# Fitting a nanobody to TrbA

A methionine on a helix of the bacterial conjugal transfer protein TrbA offers its flexible, nonpolar side chain to several residues of a modelled nanobody. The site around it combines leucine, isoleucine and valine with polar serines and a glutamate.

TrbA target: MIHEALRLIRVFHDLKQVELAEKLGVSKSHISEIEKGNKSPSLDLIQRYATEFKIPVSSIMFFAEELPNAKSGDKIRSKIAGKVIDILRFVERKADAEDAA

Starting nanobody: QVQLVESGGGLVQAGGSLRLSCAASGSILSGHVNGWYRQAPGKQRELVAAISTYGFPIYADSVKGRFTLSRDNAKNTVYLQMNSLKPEDTAVYYCNVLDGDQYWGQGTQVTVSS

All structures and binding changes here are computed predictions, not laboratory measurements. Residues are numbered sequentially along each chain, without an antibody numbering scheme.

In the starting model, binder Val33, Ala50 and Ile58 surround that methionine, target Met61. Of the three binding loops, CDR1 to CDR3, the second supplies much of the interface, reaching from target Leu43 to Glu65. All mutations are in the binder.

## 1. Val33→Ile + Gln102→Lys

The predicted grip of the Val33→Ile + Gln102→Lys mutant on TrbA loosens greatly. Val33 in CDR1 rests against target Ser58 and Met61, whereas Gln102 in CDR3 has no stable contact. Isoleucine's extra carbon may crowd the interface, but the mutant cannot be placed reliably enough to tell.

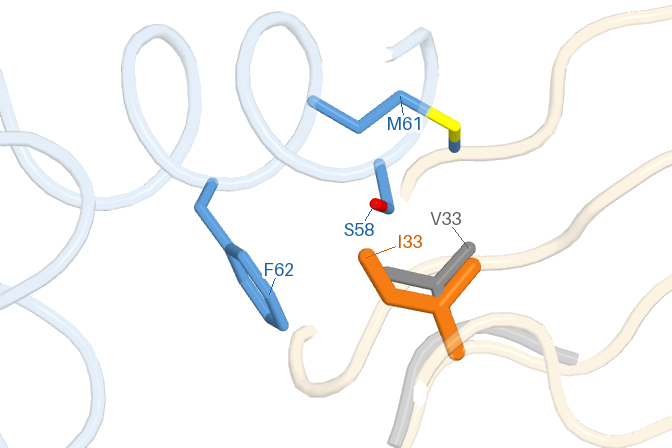
Val33→Ile is overlaid on the earlier pose near target Ser58, Met61 and Phe62, with the old side chain gray, the new one orange and target residues blue. These views use one predicted model apiece and draw its polar contacts as dashes; the text counts only contacts that most of the models share.

## 2. Val33→Asn + Tyr59→Phe

The Val33→Asn + Tyr59→Phe mutant is predicted to be a worse binder than the starting design. Its binding position is uncertain. Asparagine would bring a polar amide to target Met61, plausibly a poor exchange for valine. Binder Tyr59 hydrogen-bonds to target Leu43 backbone to backbone, which phenylalanine could in principle also do.

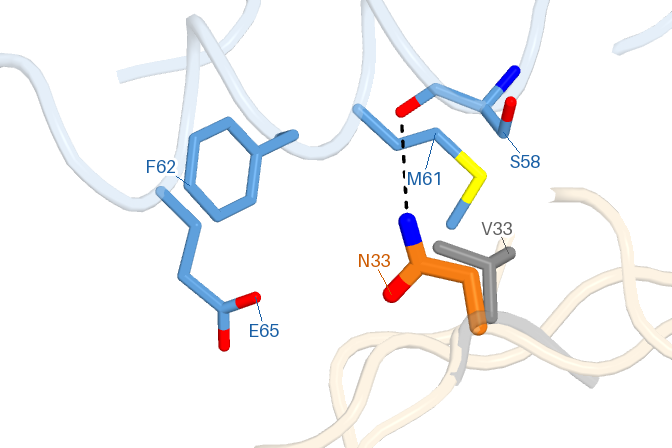
Val33→Asn is shown with target Ser58, Met61, Phe62 and Glu65.

## 3. Gly31→Gln + Ser52→Thr + Ile58→Leu

Once Gly31→Gln + Ser52→Thr + Ile58→Leu are made, the modelled interaction is severely undermined. Beforehand, Ser52 hydrogen-bonds to target Glu65, Ile58 lies against target Leu43, Ile46 and Met61, and Gly31 has no regular partner. With both contacting side chains reshaped and no dependable model of the complex, the cause remains open.

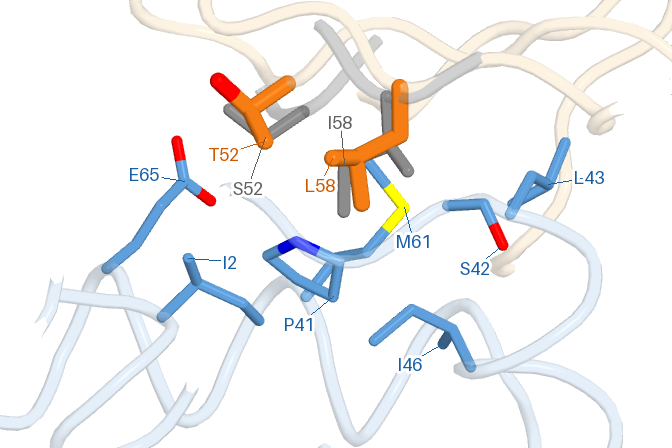
Ile58→Leu and Ser52→Thr are shown with target Leu43, Ile46, Met61 and Glu65.

## 4. Ile58→Val + Gln102→Lys

The predicted interaction between TrbA and the Ile58→Val + Gln102→Lys mutant benefits. Valine keeps isoleucine's contacts with target Leu43, Ile46 and Met61, although binder Asp99 eases away from target Ser58. Lys102, like the glutamine, makes no lasting contact.

The nonpolar patch may prefer the shorter branched side chain, but an indirect contribution from lysine cannot be excluded. Both mutations are carried forward.

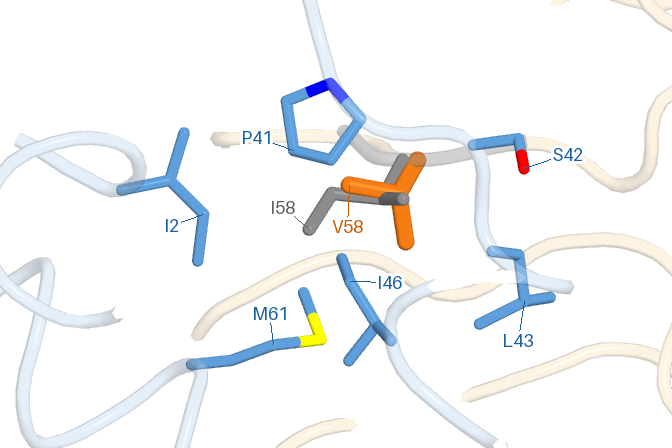
Ile58→Val is shown with target Leu43, Ile46 and Met61.

## 5. Tyr54→His + Phe56→Arg + Asp99→Glu

The interaction made by the Tyr54→His + Phe56→Arg + Asp99→Glu mutant loses much predicted strength against the best design so far. Tyr54 leans on target Glu65 and hydrogen-bonds to it through the backbone, Phe56 meets target Ile2, and Asp99 grazes target Ser58. The mutant has no clear placement, but charged arginine may be ill suited to phenylalanine's nonpolar contact.

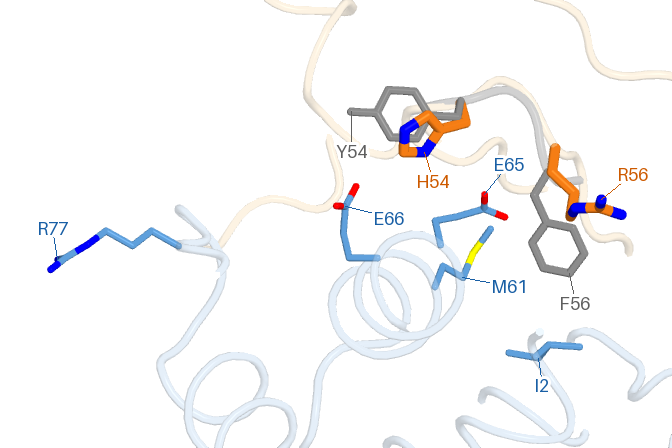
Tyr54→His and Phe56→Arg are shown with target Ile2, Met61 and Glu65.

## 6. Ala50→Tyr + Ser52→Asp + Asp99→Trp

Introducing Ala50→Tyr + Ser52→Asp + Asp99→Trp sharply lowers the expected affinity. No reliable complex emerges, so the old contacts are the only guide. Tyrosine may not fit where alanine meets target Met61, aspartate could repel target Glu65, and tryptophan adds bulk near target Ser58.

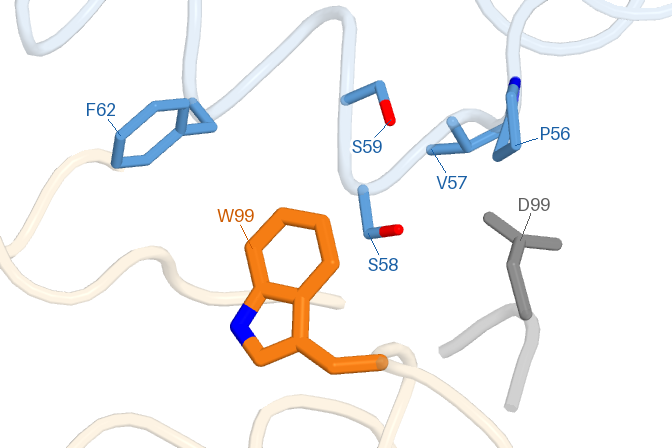
Asp99→Trp is overlaid on the earlier pose near target Val57, Ser58 and Phe62.

## 7. Ser52→Thr + Thr53→Val

The computed grip of the Ser52→Thr + Thr53→Val mutant loosens markedly. In the best design so far, both Ser52 and Thr53 hydrogen-bond to target Glu65. Position 52 keeps its hydroxyl and gains a methyl, while position 53 loses its hydroxyl. Together these changes may disturb the loop's fit, though the new contacts are unresolved.

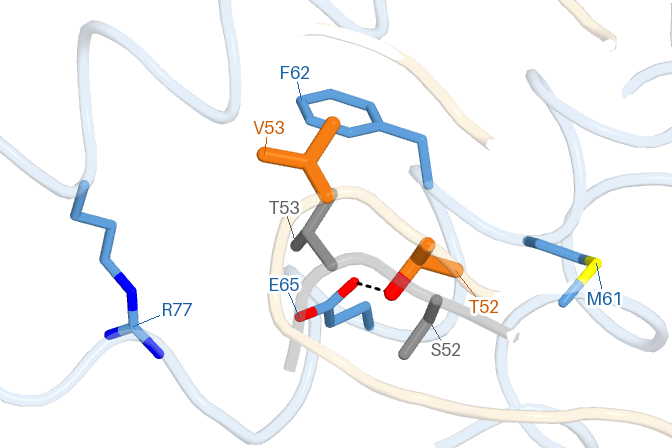
Ser52→Thr and Thr53→Val are shown with target Met61, Phe62 and Glu65.

## 8. Ala50→Gly + Tyr54→Asn + Leu98→Met

The Ala50→Gly + Tyr54→Asn + Leu98→Met mutant is expected to be a far worse binder. It removes the methyl touching target Met61 and the ring beside target Glu65, and makes the partner of target Val57 more flexible. Lost packing is a plausible cause, but there is no trustworthy arrangement to inspect.

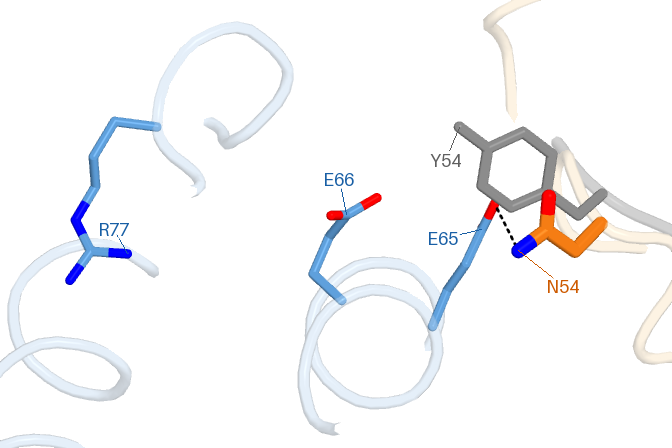
Tyr54→Asn is shown with target Glu65, Glu66 and Arg77.

## 9. Thr53→Val + Tyr54→Gly

Once Thr53→Val + Tyr54→Gly are made, the predicted interaction is strengthened. Val53 gives up threonine's hydrogen bond and only brushes target Phe62 and Glu65. Gly54 loses tyrosine's packing but retains the backbone hydrogen bond to Glu65, which needs no side chain.

The contacts alone do not explain the gain; perhaps glycine lets the loop settle more comfortably. Both mutations join the best design so far.

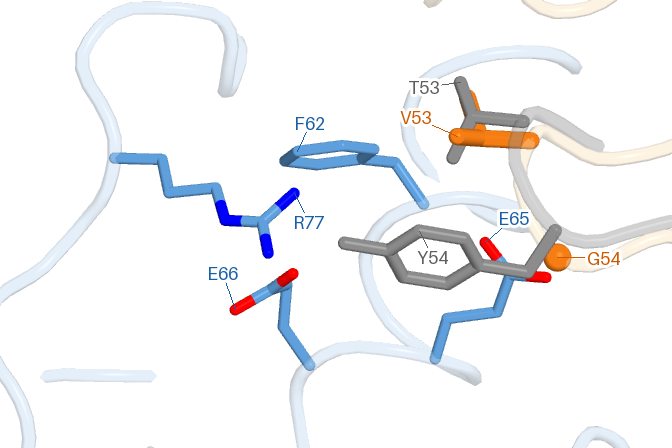
Tyr54→Gly and Thr53→Val are shown with target Phe62, Glu65, Glu66 and Arg77.

## 10. Val33→Ile + Ser52→Thr

The modelled interaction between TrbA and the Val33→Ile + Ser52→Thr mutant suffers. Ile33 still meets target Ser58 and Met61. Thr52 keeps the hydrogen bond to target Glu65 and adds packing against it and Met61. No lost contact accounts for the decline, though enlarging two neighbours of the methionine may crowd it.

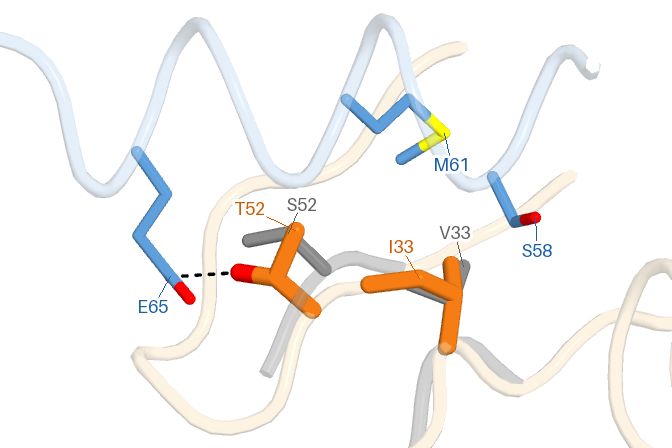
Val33→Ile and Ser52→Thr are shown with target Ser58, Met61 and Glu65.

## 11. Val33→Ile + Phe56→Met

The interaction made by the Val33→Ile + Phe56→Met mutant loses predicted strength against the best design so far. Ile33 retains valine's partners, while Met56 only skims target Ile2, Met61 and Ala64 in place of phenylalanine's firmer contact with Ile2. Isoleucine at 33 has now accompanied losses in three pairings, which suggests that valine fits better.

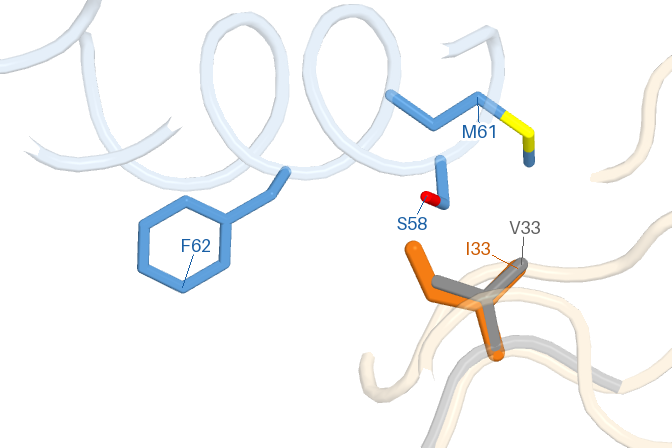
Val33→Ile is shown with target Ser58, Met61 and Phe62, with the old binder overlaid on the new pose.

## 12. Gly31→Ile + Ser52→Glu

Introducing Gly31→Ile + Ser52→Glu greatly lowers the computed affinity. Gly31 has no consistent contact to lose, but Ser52 is a hydrogen-bond partner of target Glu65. A longer, negatively charged replacement could repel that glutamate, although the mutant's position on TrbA is undetermined.

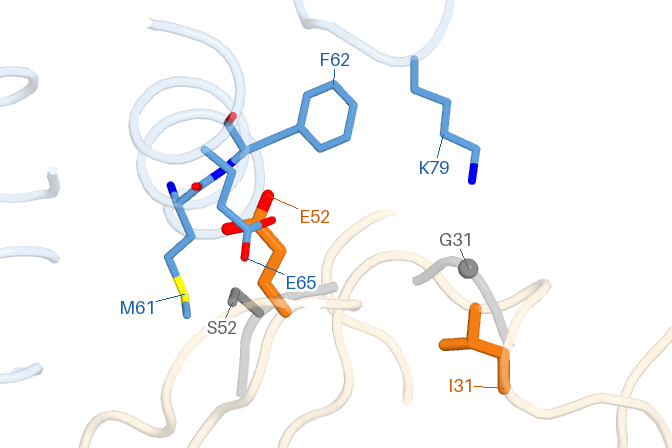
Ser52→Glu and Gly31→Ile are overlaid on the earlier pose near target Met61, Phe62, Glu65 and Lys79.

## 13. Val33→Leu + Ser52→Met + Tyr59→Leu

The predicted grip of the Val33→Leu + Ser52→Met + Tyr59→Leu mutant loosens drastically, leaving no convincing complex. Met52 lacks the hydroxyl that bonds to target Glu65, and Leu33 would need more room beside target Ser58 and Met61. Either could matter, as could an indirect effect of Leu59 on the backbone bond to target Leu43.

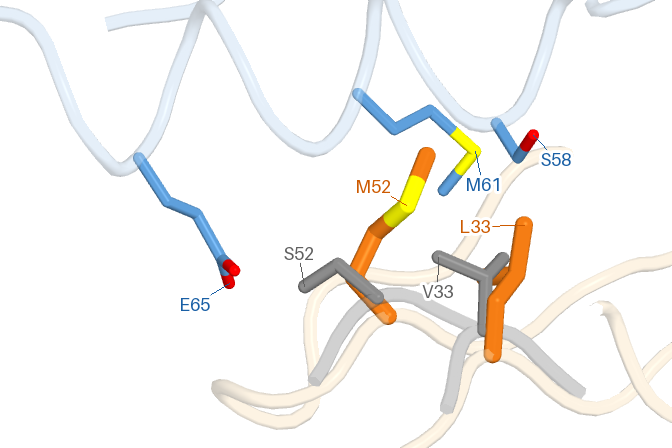
Ser52→Met and Val33→Leu are overlaid on the earlier pose near target Ser58, Met61 and Glu65.

## 14. Val33→Phe + Gly54→Asn + Leu98→Ser

The Val33→Phe + Gly54→Asn + Leu98→Ser mutant is predicted to be a much poorer binder. Its contacts cannot be assigned with confidence. Phenylalanine may crowd target Met61, asparagine may restrict the backbone that bonds to target Glu65, and serine offers target Val57 little of leucine's nonpolar surface.

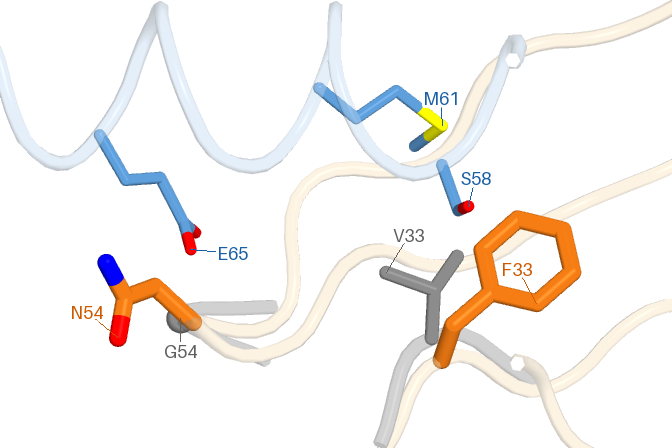
Val33→Phe and Gly54→Asn are overlaid on the earlier pose near target Ser58, Met61 and Glu65.

## 15. Asn34→Val + Ser52→Thr + Phe56→Met

Once Asn34→Val + Ser52→Thr + Phe56→Met are made, the modelled interaction is strengthened. Thr52 preserves the hydrogen bond to target Glu65 while nestling against it and Met61. Met56 trades phenylalanine's contact with target Ile2 for Met61 and Ala64. Position 34 has no steady partner before or after.

Thr52 and Met56 each appear in a losing pair with Ile33. They may fit better together beside Val33, or Val34 may help from within the nanobody. All three mutations are kept.

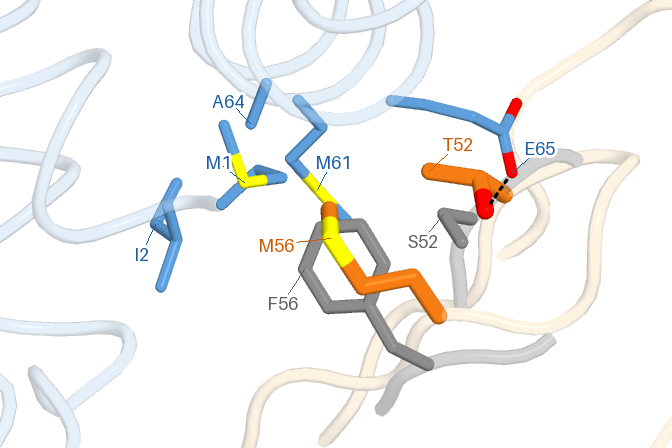
Phe56→Met and Ser52→Thr are shown with target Ile2, Met61, Ala64 and Glu65.

## 16. Gly31→Gln + His32→Gln + Val33→Phe

The computed interaction between TrbA and the Gly31→Gln + His32→Gln + Val33→Phe mutant suffers. Positions 31 and 32 lose their faint contact with target Phe62, while Phe33 keeps valine's current partners, target Ser58, Met61 and Phe62.

Elsewhere, binder Lys64 gains contact with target Ser42, binder Leu98 with target Ser58, and binder Asp99 hydrogen-bonds to the Ser58 backbone. These additions leave the decline unexplained: more contacts need not mean a better fit.

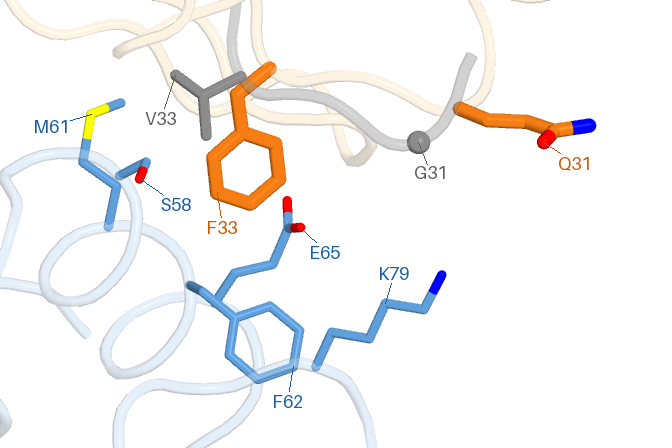
Val33→Phe and Gly31→Gln are shown with target Ser58, Met61 and Phe62.

## 17. Ser30→Gln + Asp99→Trp

The interaction made by the Ser30→Gln + Asp99→Trp mutant loses a great deal of predicted strength. In the best design so far, Asp99 again rests against target Ser58, which tryptophan hardly reaches. Neither residue at position 30 engages TrbA consistently. The large ring may be a poor match for the small polar serine, although its effect is not isolated.

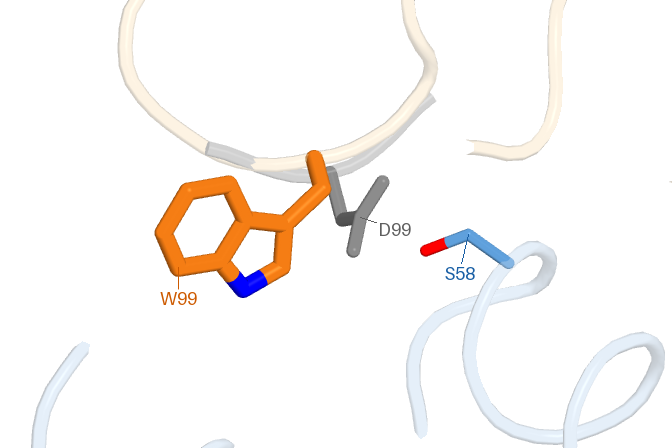
Asp99→Trp is shown with target Ser58, with the old binder overlaid on the new pose.

## 18. Ser30→Glu + Leu98→Tyr

Introducing Ser30→Glu + Leu98→Tyr steeply lowers the expected affinity, and no well-defined complex results. Leu98 makes a nonpolar contact with target Val57, where tyrosine may be too long and rigid. Ser30 has no stable contact, but its new charge could act at a distance.

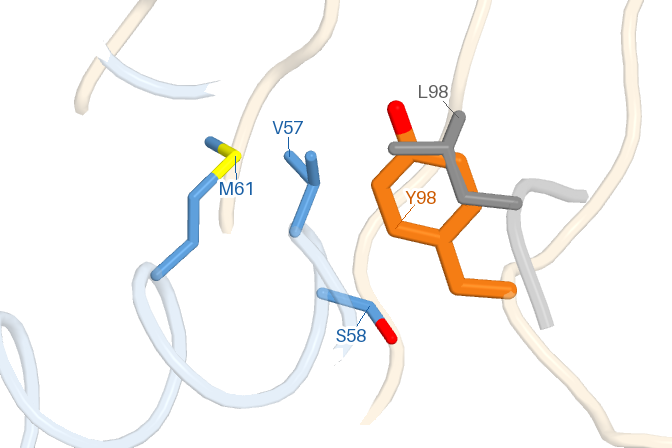
Leu98→Tyr is shown with target Val57, Ser58 and Met61.

## The resulting design

The best design overall is mutant 15, which carries Asn34→Val + Ser52→Thr + Thr53→Val + Tyr54→Gly + Phe56→Met + Ile58→Val + Gln102→Lys. It is predicted to bind far better than the starting nanobody, with moderate confidence in the modelled interface.

Final nanobody: QVQLVESGGGLVQAGGSLRLSCAASGSILSGHVVGWYRQAPGKQRELVAAITVGGMPVYADSVKGRFTLSRDNAKNTVYLQMNSLKPEDTAVYYCNVLDGDKYWGQGTQVTVSS

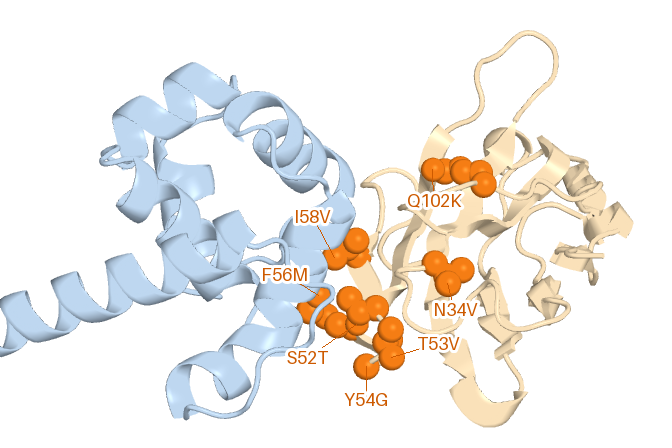
The final complex shows TrbA in pale blue and the nanobody in pale orange, with side chains that differ from the start as orange spheres.

## What TrbA wants from a binder

The predictions favor close, mostly nonpolar packing around target Met61, supplied by compact binder residues Val33, Ala50, Thr52 and Val58 and the flexible Met56. Binder Val58 and Leu47 also cover target Leu43, while binder Leu98 and Asp99 meet target Val57 and Ser58, respectively.

For target Glu65, they favor a small hydroxyl side chain at binder position 52 and a backbone hydrogen bond from position 54, where glycine suffices. Binder Tyr59 and Lys64 add hydrogen bonds to the target backbone at Leu43 and Ser40.

The predictions disfavor larger or polar replacements for binder Val33, acidic or long side chains at 52, replacement of Ala50 or Leu98, and tryptophan at 99. Every mutant combines mutations, so these preferences are inferences, and each side chain is best judged together with its neighbours.